# Interface substitutions in a minibinder against a bacterial methyltransferase-family protein

The surface covered by the binder is largely helical, with strands and loops alongside, and combines exposed hydrophobic side chains with several lysines and arginines. It belongs to a bacterial protein containing a methylated-DNA-[protein]-cysteine S-methyltransferase DNA binding domain. All structures and binding effects described here are predicted by computation rather than measured in a laboratory.

Target sequence: MELQEDLIVDIKVSQVGFFGTSGKMLLPSQAVVATLIAKIPERQIITTDLLRKKLAEQFEVQGTCPVTMKKALRAIAHDATQNVPYWRVIKQNGELMAYYPGGTQEQAALLSKEGFEIDMERKTPRVKNFKSNLIRF

Starting binder, a three-helix design of 65 residues: MSKKEEYEEYLKFWDFFFIQFYEYLKAKGKIPDDPEKLTSSQLWDLYDSDDDALDEIYELFKAKQ

Structure prediction before any mutation:
């Protein structure tokens, strides 16, 4: 598998609606995303929007490409050799990730072992009170 | 294909994705008739919650190459 290098590009006019500003955006490598995920301690979580914000802050840019980041997350989760706590990354609204190995049920099991309460009575499971446990870098 | 060509192809897909994601959402009935009323926050929520759009739009992009 070929790993993509970090790339910084201009935010185009068509993309300003997503970012709310002009400027630069990061197209993060899989390695950079994995390194940040590796820093998430047990019993703490991060949402995808916070992960994007942290990456943008680290590279001193205005945004992080959501497409590249989702591809990186998916690849990290499915690469057994990465050995990083990818399951501690959840959706912006607290929902679990269907594209992780074993789906939302396996992610829920991993998080429950760390003491998180998961609302399983939804179409997509969600971490209860997830904002209380967000990592602070 | 050169690294320059790969980067250019990726950037074309990124531009294509933003346009097509809007059309994808319209086809799914997930956005209002007036697209100017859709906020950045609403777009991020819809993108983040969707599990299929990235793969579907990439297939459309490849078909047009």
């Amino acid at each position: 598998m070929e790993l993509q290098e970090d790339l910084i590009v201009d935010i185009k006019v068509s993309q300003v609606g997503f970012f709310g500003t002009s400027g630069k955006m990061l197209l993060p490598s899989q390695a950079v995303v994995a390194t940040l995920i590796a820093k998430i301690p047990e019993r703490q979580i991060i949402t995808t929007d916070l992960l994007r914000k942290k990456l943008a802050e680290q590279f001193e840019v205005q945004g992080t490409c959501p497409v590249t980041m989702k591809k990186a997350l998916r690849a990290i989760a499915h690469d057994a050799t990465q050995n990083v706590p990818y399951w501690r990354v959840i959706k912006q609204n607290g929902e679990l990730m269907a594209y992780y190995p074993g789906g939302t049920q396996e992610q829920a099991a991993l998080l429950s072992k760390e003491g998180f309460e998961i609302d399983m009575e939804r179409k997509t499971p969600r971490v209860k009170n997830f904002k209380s446990n967000l990592i602070r870098f | 294909m050169s690294k320059k060509e790969e980067y250019e192809e990726y950037l074309k897909f990124w531009d294509f994705f933003f346009i097509q994601f809007y059309e994808y959402l319209k086809a799914k009935g997930k956005i209002p008739d007036d697209p100017e009323k859709l906020t950045s926050s609403q777009l991020w929520d819809l993108y983040d919650s969707d599990d299929d759009a990235l793969d579907e739009i990439y297939e459309l992009f490849k078909a047009k190459q």

Each mutant is made from the running best, initially the starting binder, and compared with it.

## The target's lysines and arginines

The Y10E+S49K mutant should bind the target more tightly than the starting binder. Binder Glu10 keeps the tyrosine's hydrogen bond to target Thr68, packs against Leu3 instead of Leu27, and adds a salt bridge to Lys71. Binder Lys49 hydrogen-bonds through its backbone to target Lys91, which the serine only grazes. Either substitution could account for the gain, and both are carried forward.

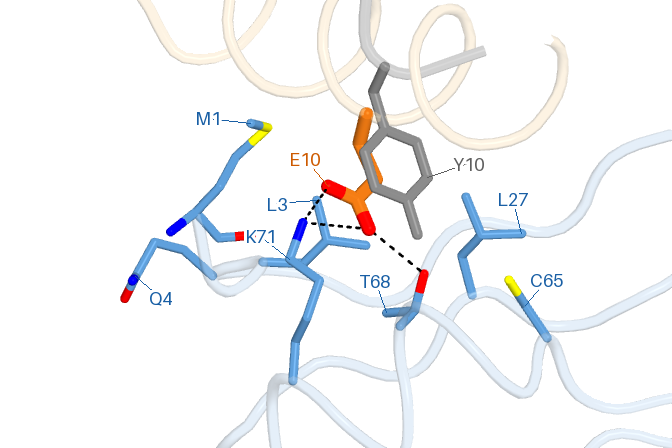
Y10E, with the old side chain in gray, the new one in orange, and target residues including Leu3, Leu27, Thr68 and Lys71 in blue. Dashes in these pictures mark polar contacts in a single prediction; the description keeps to bonds found in a majority of the models.

On this prediction, D51S+D55K would make binding much weaker. In the running best, binder Asp51, in a loop, and Asp55, in helix 3, form salt bridges with target Lys91 and Arg74, respectively. The mutant cannot be placed reliably, plausibly because it removes both acids and presents a lysine to a basic surface.

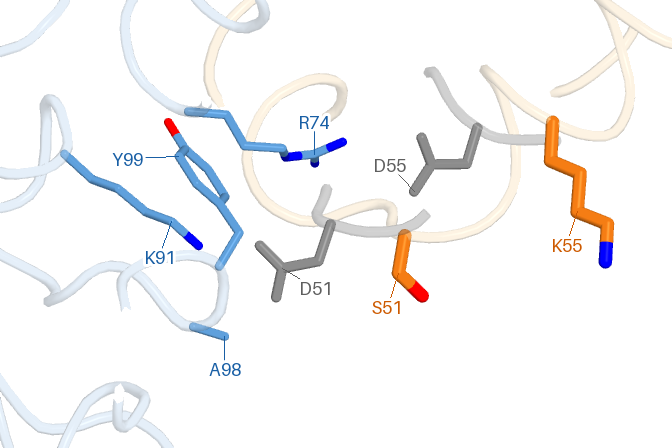
D51S+D55K beside target Arg74, Lys91, Ala98 and Tyr99.

## Around the binder's second helix

The K4F+Y47F mutant, modelled in complex with the target, is seemingly a stronger binder and becomes the running best. Binder Phe47 gives up the tyrosine's hydrogen bond to the target Pro66 backbone but still rests against Pro66, Val67 and Lys70, suggesting that this largely nonpolar site needs no hydroxyl. Binder position 4 makes no lasting contact either way, though an indirect contribution remains possible.

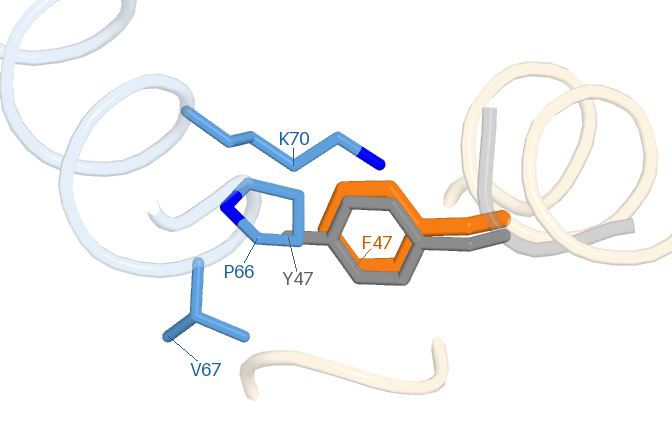
Y47F with target Pro66, Val67 and Lys70.

The F47E+D55Q change is predicted to hurt binding. Binder Glu47 gains a salt bridge to target Lys70 and touches target Phe18, but lacks the ring's packing against Pro66 and Val67. Binder Gln55 loses the salt bridge to target Arg74. The new charge pair apparently cannot repay these losses.

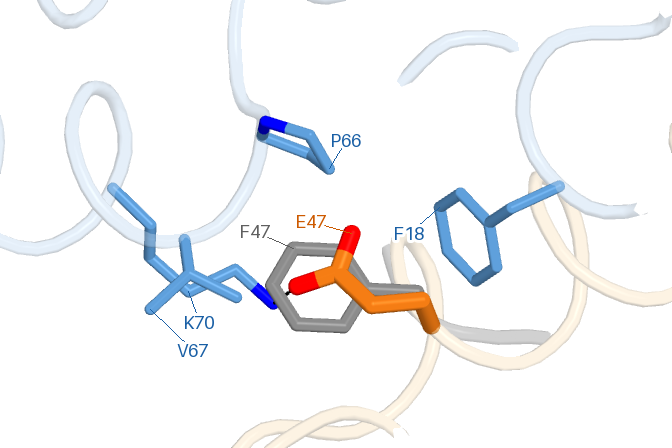
F47E among target Phe18, Pro66, Val67 and Lys70.

The D48Q+L54D mutant should bind far less tightly than the running best. Binder Asp48 ordinarily hydrogen-bonds to target Thr48 and the Gln92 backbone, while binder Leu54 lies along target Lys70, Lys71 and Arg74. No dependable complex emerges. Disturbed hydrogen bonds or lost packing against the aliphatic stems of those basic residues could be responsible.

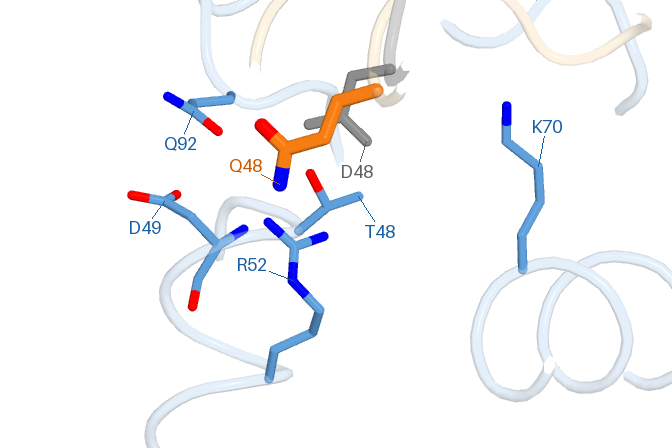
D48Q, with the mutant laid onto the earlier design's pose, near target Thr48, Arg52, Lys70 and Gln92.

On this prediction, S40I+K49H would weaken binding greatly. Binder Ile40 touches target Gly17 and Phe18 but lacks the serine's hydrogen bond to the latter's backbone. Binder His49 keeps the backbone bond to target Lys91 and adds a hydrogen bond to Asn93. Helix 1 loses contacts with target Gln15, Leu27 and Lys71, hinting that the binder sits differently.

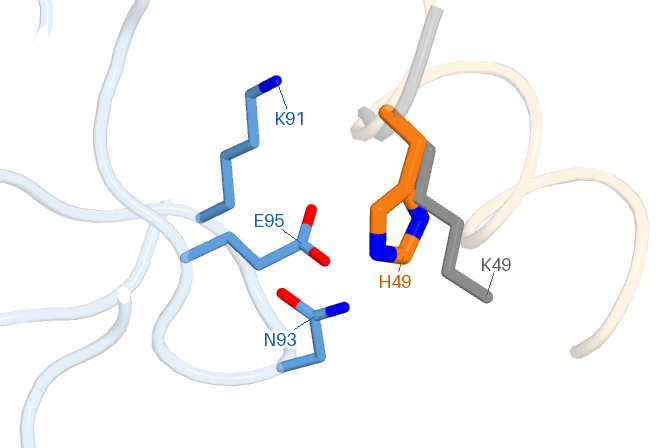
K49H beside target Lys91, Asn93 and Glu95.

Modelled with the target, D45E+L54H appears to be a weaker binder. Binder position 45 only brushes the target with either acid. Binder His54 retains target Lys71 and reaches Val67 but leaves Lys70 and Arg74, so a polar ring may cover these long side chains less well than leucine does.

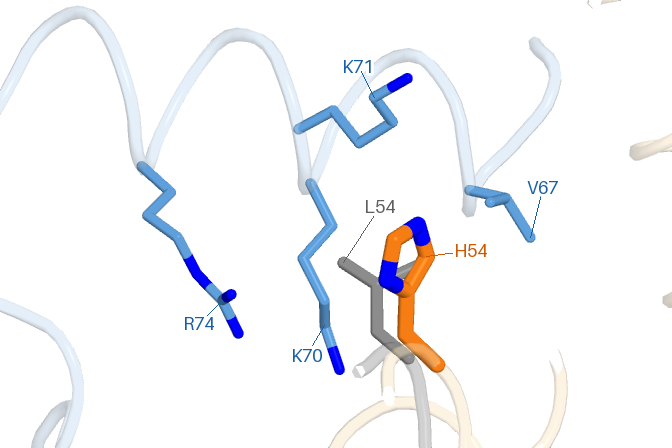
L54H with target Val67, Lys70, Lys71 and Arg74.

The S40W+D51M change is expected to hurt binding severely. It removes the hydroxyl of binder Ser40, which bonds to the target Phe18 backbone, and the charge of binder Asp51, which pairs with target Lys91. The mutant's placement is uncertain, so crowding by the tryptophan is only a further possibility.

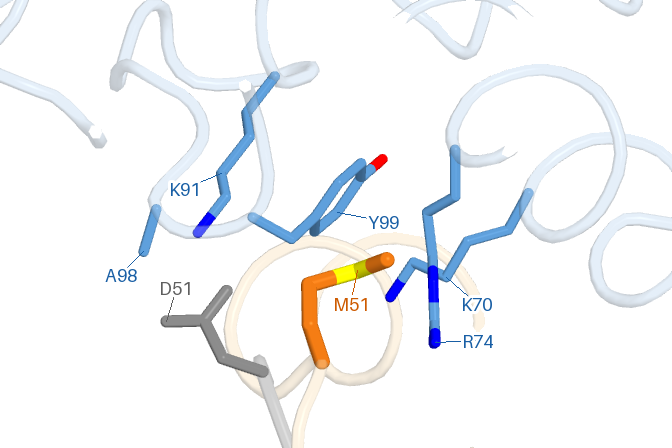
D51M, with the mutant superimposed on the earlier design's pose, near target Lys70, Arg74 and Lys91.

The Y7A+F47I mutant should bind much less tightly than the running best. Binder Ala7 still touches target Leu7, whereas binder Ile47 contacts target Phe18 in place of Pro66, Val67 and Lys70. A short, branched side chain probably cannot span the ring's site, although the smaller residue at binder position 7 may also matter.

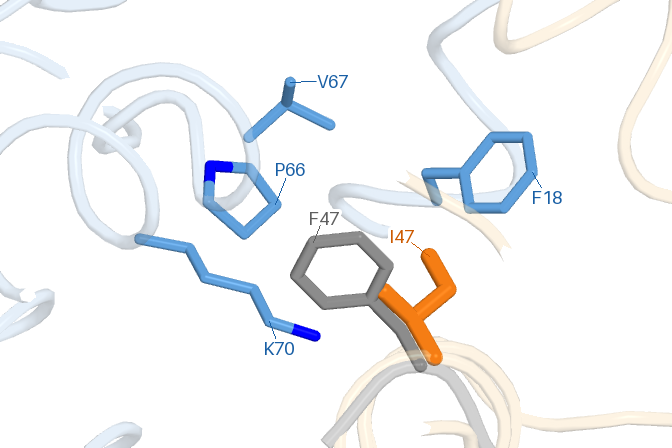
F47I with target Phe18, Pro66, Val67 and Lys70.

On this prediction, F18N+F47M would make binding weaker. Binder Asn18, in helix 1, stays against target Gln15 and Phe18 but loses Ser14. Binder Met47 keeps target Pro66 and Val67 and gains target Phe18, yet loses Lys70. Both substitutions remove an aromatic face, which may leave the hydrophobic surface less fully covered.

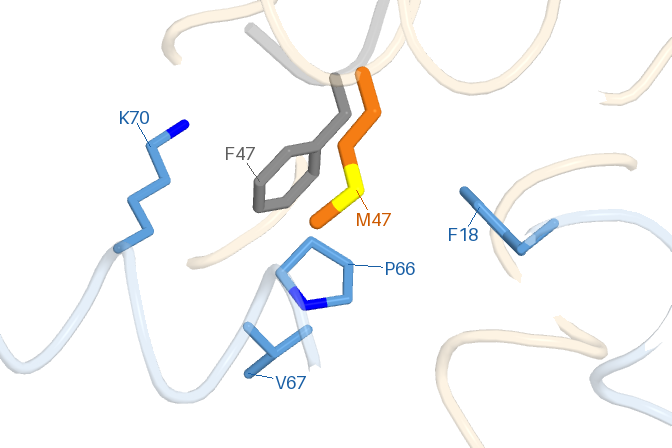
F47M beside target Phe18, Pro66, Val67 and Lys70.

The modelled F13H+D48E mutant is seemingly a far weaker binder, with no reliable arrangement on the target. Binder Phe13, in helix 1, normally lies against target Val67 and Lys71, where histidine would be more polar. Binder Glu48 preserves the charge, but its extra methylene could misalign the hydrogen bonds to target Thr48 and Gln92.

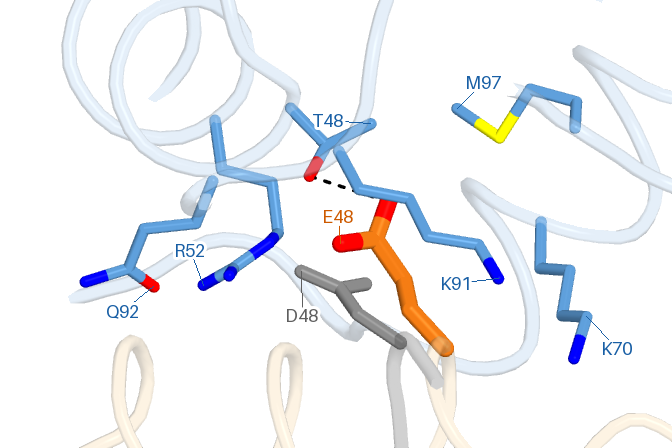
D48E near target Thr48, Arg52, Lys91 and Gln92.

## Across the first and second helices

The D15E+F17V change is predicted to hurt binding greatly. Binder Glu15 keeps the salt bridge to target Lys12 but loses the hydrogen bond to Gln15, as does binder Trp14. Binder Val17 still meets target Val67, with a smaller side chain. New contacts from helix 2 apparently fail to offset the changes along helix 1.

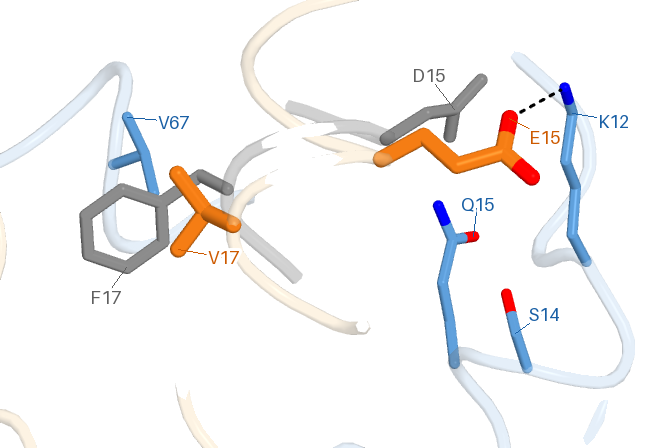
D15E+F17V with target Lys12, Ser14, Gln15 and Val67.

The M1N+W44N mutant should bind more tightly than the running best, and replaces it. Binder Trp44 lies against target Phe18, Phe19, Arg52 and Pro66, whereas the asparagine hydrogen-bonds to Arg52 and the target Phe18 backbone. A compact amide may suit these polar groups better, and binder Phe21 and Ser40 gain packing nearby. At the binder's amino terminus, Asn1 gives up contact with target Met1.

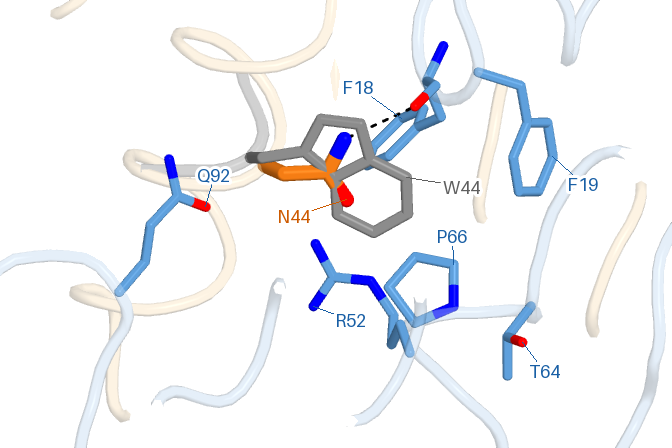
W44N among target Phe18, Phe19, Arg52 and Pro66.

On this prediction, S2L+A53V would leave binding essentially unchanged. Binder positions 2 and 53, in helices 1 and 3, have no persistent target contact before or after substitution, so the added hydrophobic bulk presumably has nothing to engage. Neither substitution is kept.

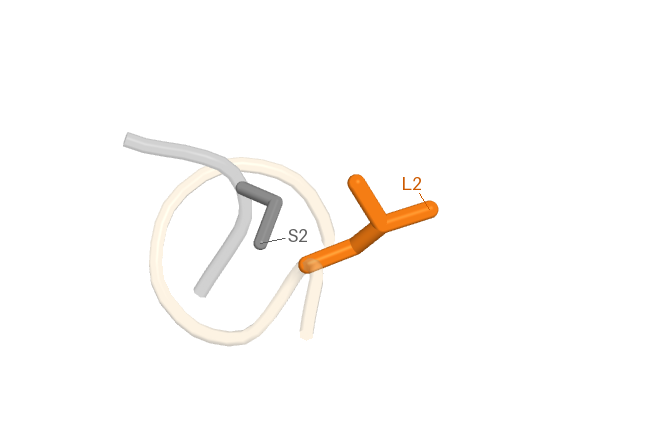
S2L, with the old binder laid onto the new pose and no target residue close enough to be drawn.

Modelled in the complex, F13V+D48W appears to be a much weaker binder. Binder Val13 no longer reaches target Val67 or Lys71. Binder Trp48 packs against target Thr48, Met69, Lys70, Leu73 and Met97 but forfeits the hydrogen bonds to Thr48 and Gln92. Broader packing seemingly does not compensate for the combined losses.

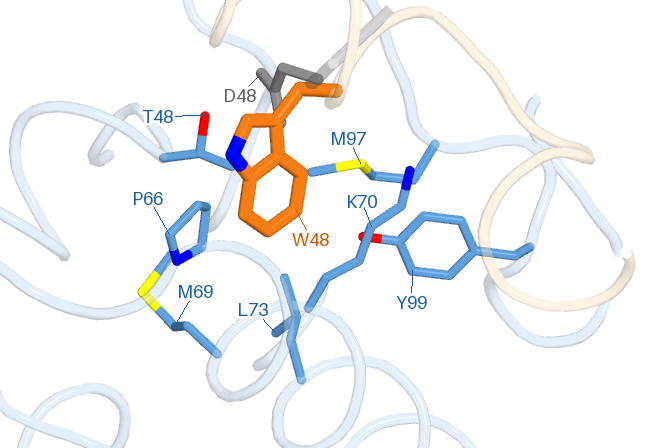
D48W with target Thr48, Met69, Lys70, Leu73 and Met97.

The W14L+S41G change is predicted to help binding and is carried forward. Binder Leu14 keeps target Cys65 and Val67 and adds Leu27, while leaving Gln15, Phe19, Met25 and Pro66. Binder Gly41 loses the serine's side-chain hydrogen bond to target Gln92 but retains the backbone one. Smaller residues may let the helices settle better, though the contacts alone do not explain the gain.

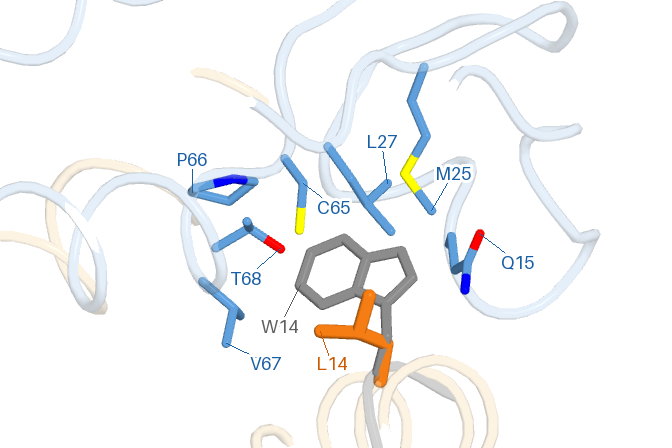
W14L near target Gln15, Met25, Leu27, Cys65 and Val67.

The D48P+L54Y mutant should bind far less tightly than the running best. Binder Pro48 loses the hydrogen bonds to target Thr48 and Gln92 and only skims the surface. Proline may also distort helix 2. Binder Tyr54 retains target Lys70 and Lys71 and adds Val67, although its effect cannot be separated from the proline's.

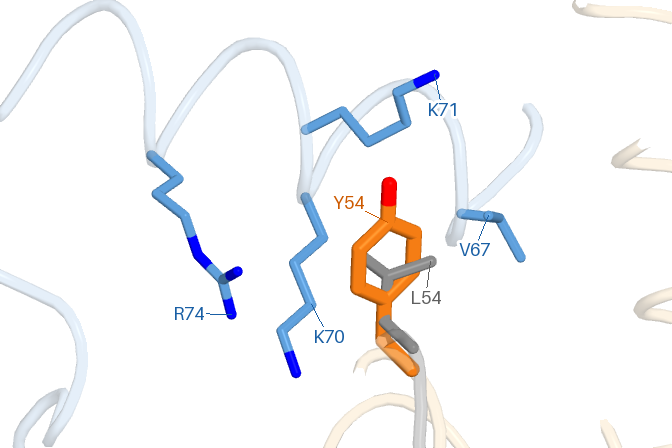
L54Y beside target Val67, Lys70, Lys71 and Arg74.

On this prediction, F13Q+F47Q would make binding much weaker. In the running best, binder Phe13 rests on target Lys71, and binder Phe47 covers target Pro66, Val67 and Lys70. The mutant has no well-defined position on the target, plausibly because flexible amides replace these nonpolar rings poorly.

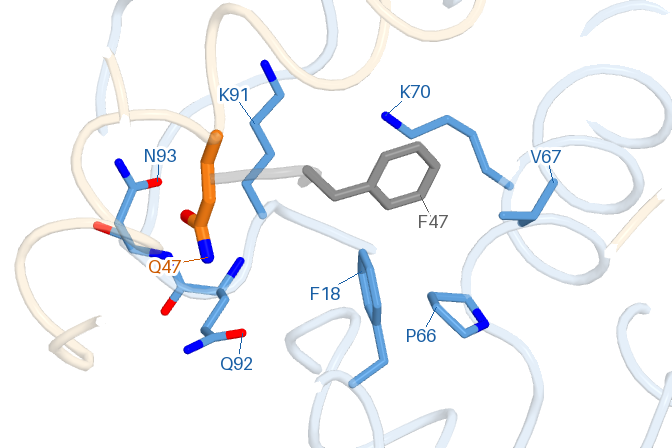
F47Q, with the mutant laid onto the earlier design's pose, near target Phe18, Pro66, Val67 and Lys70.

The Y7V+Q20N mutant, modelled with the target, is seemingly no different as a binder and is not kept. Binder Val7 maintains contact with target Leu7 but loses Leu3 and the hydrogen bond to the Gln4 backbone. Binder position 20 remains without a stable contact. New packing of binder Glu6 and Glu10 against target Met1 may balance the losses.

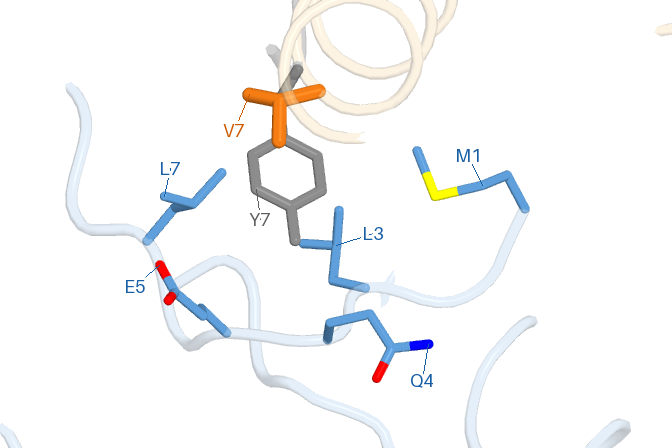
Y7V with target Met1, Leu3, Gln4 and Leu7.

## The interface as a whole

The best design overall is M1N+K4F+Y10E+W14L+S41G+W44N+Y47F+S49K. It is predicted to bind far more tightly than the starting binder, and its interface is modelled with confidence.

Final sequence: NSKFEEYEEELKFLDFFFIQFYEYLKAKGKIPDDPEKLTSGQLNDLFDKDDDALDEIYELFKAKQ

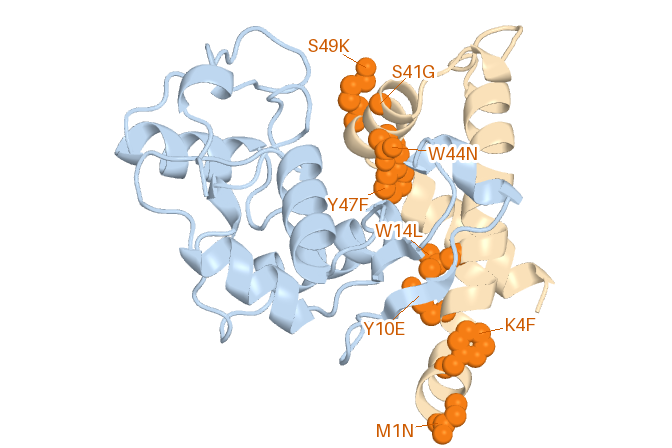
The whole final complex, with the target in pale blue, the binder in pale orange and side chains that differ from the start as orange spheres.

The predictions favor a hydrophobic center bordered by well-placed polar groups, although paired substitutions make each positional preference an inference. Binder Phe47 suits the target's Pro66, Val67 and Lys70 surface, and mutants replacing it with an aliphatic or polar residue all fare worse. Binder Leu14, Phe17 and Phe18 also gather around target Val67, while binder Phe13 and Leu54 cover target Lys71.

Around this center, the predictions favor aspartate at binder position 48, bonded to target Thr48 and Gln92. Every mutant replacing it fares far worse, even with glutamate. Binder Glu10, Asp15, Asp51 and Asp55 supply acids for target Lys71, Lys12, Lys91 and Arg74, respectively. Compact residues at binder positions 40, 41 and 44 appear to suit the surface near target Phe18, Arg52 and Gln92.

The changes to avoid are added bulk at binder position 40, removal or lengthening of the paired aspartates, loss of the phenylalanines at binder positions 13, 17, 18 and 47, and polar or aromatic replacements for binder Leu54. Binder positions 2, 20 and 53 appear more tolerant, and position 7 seems to accept valine.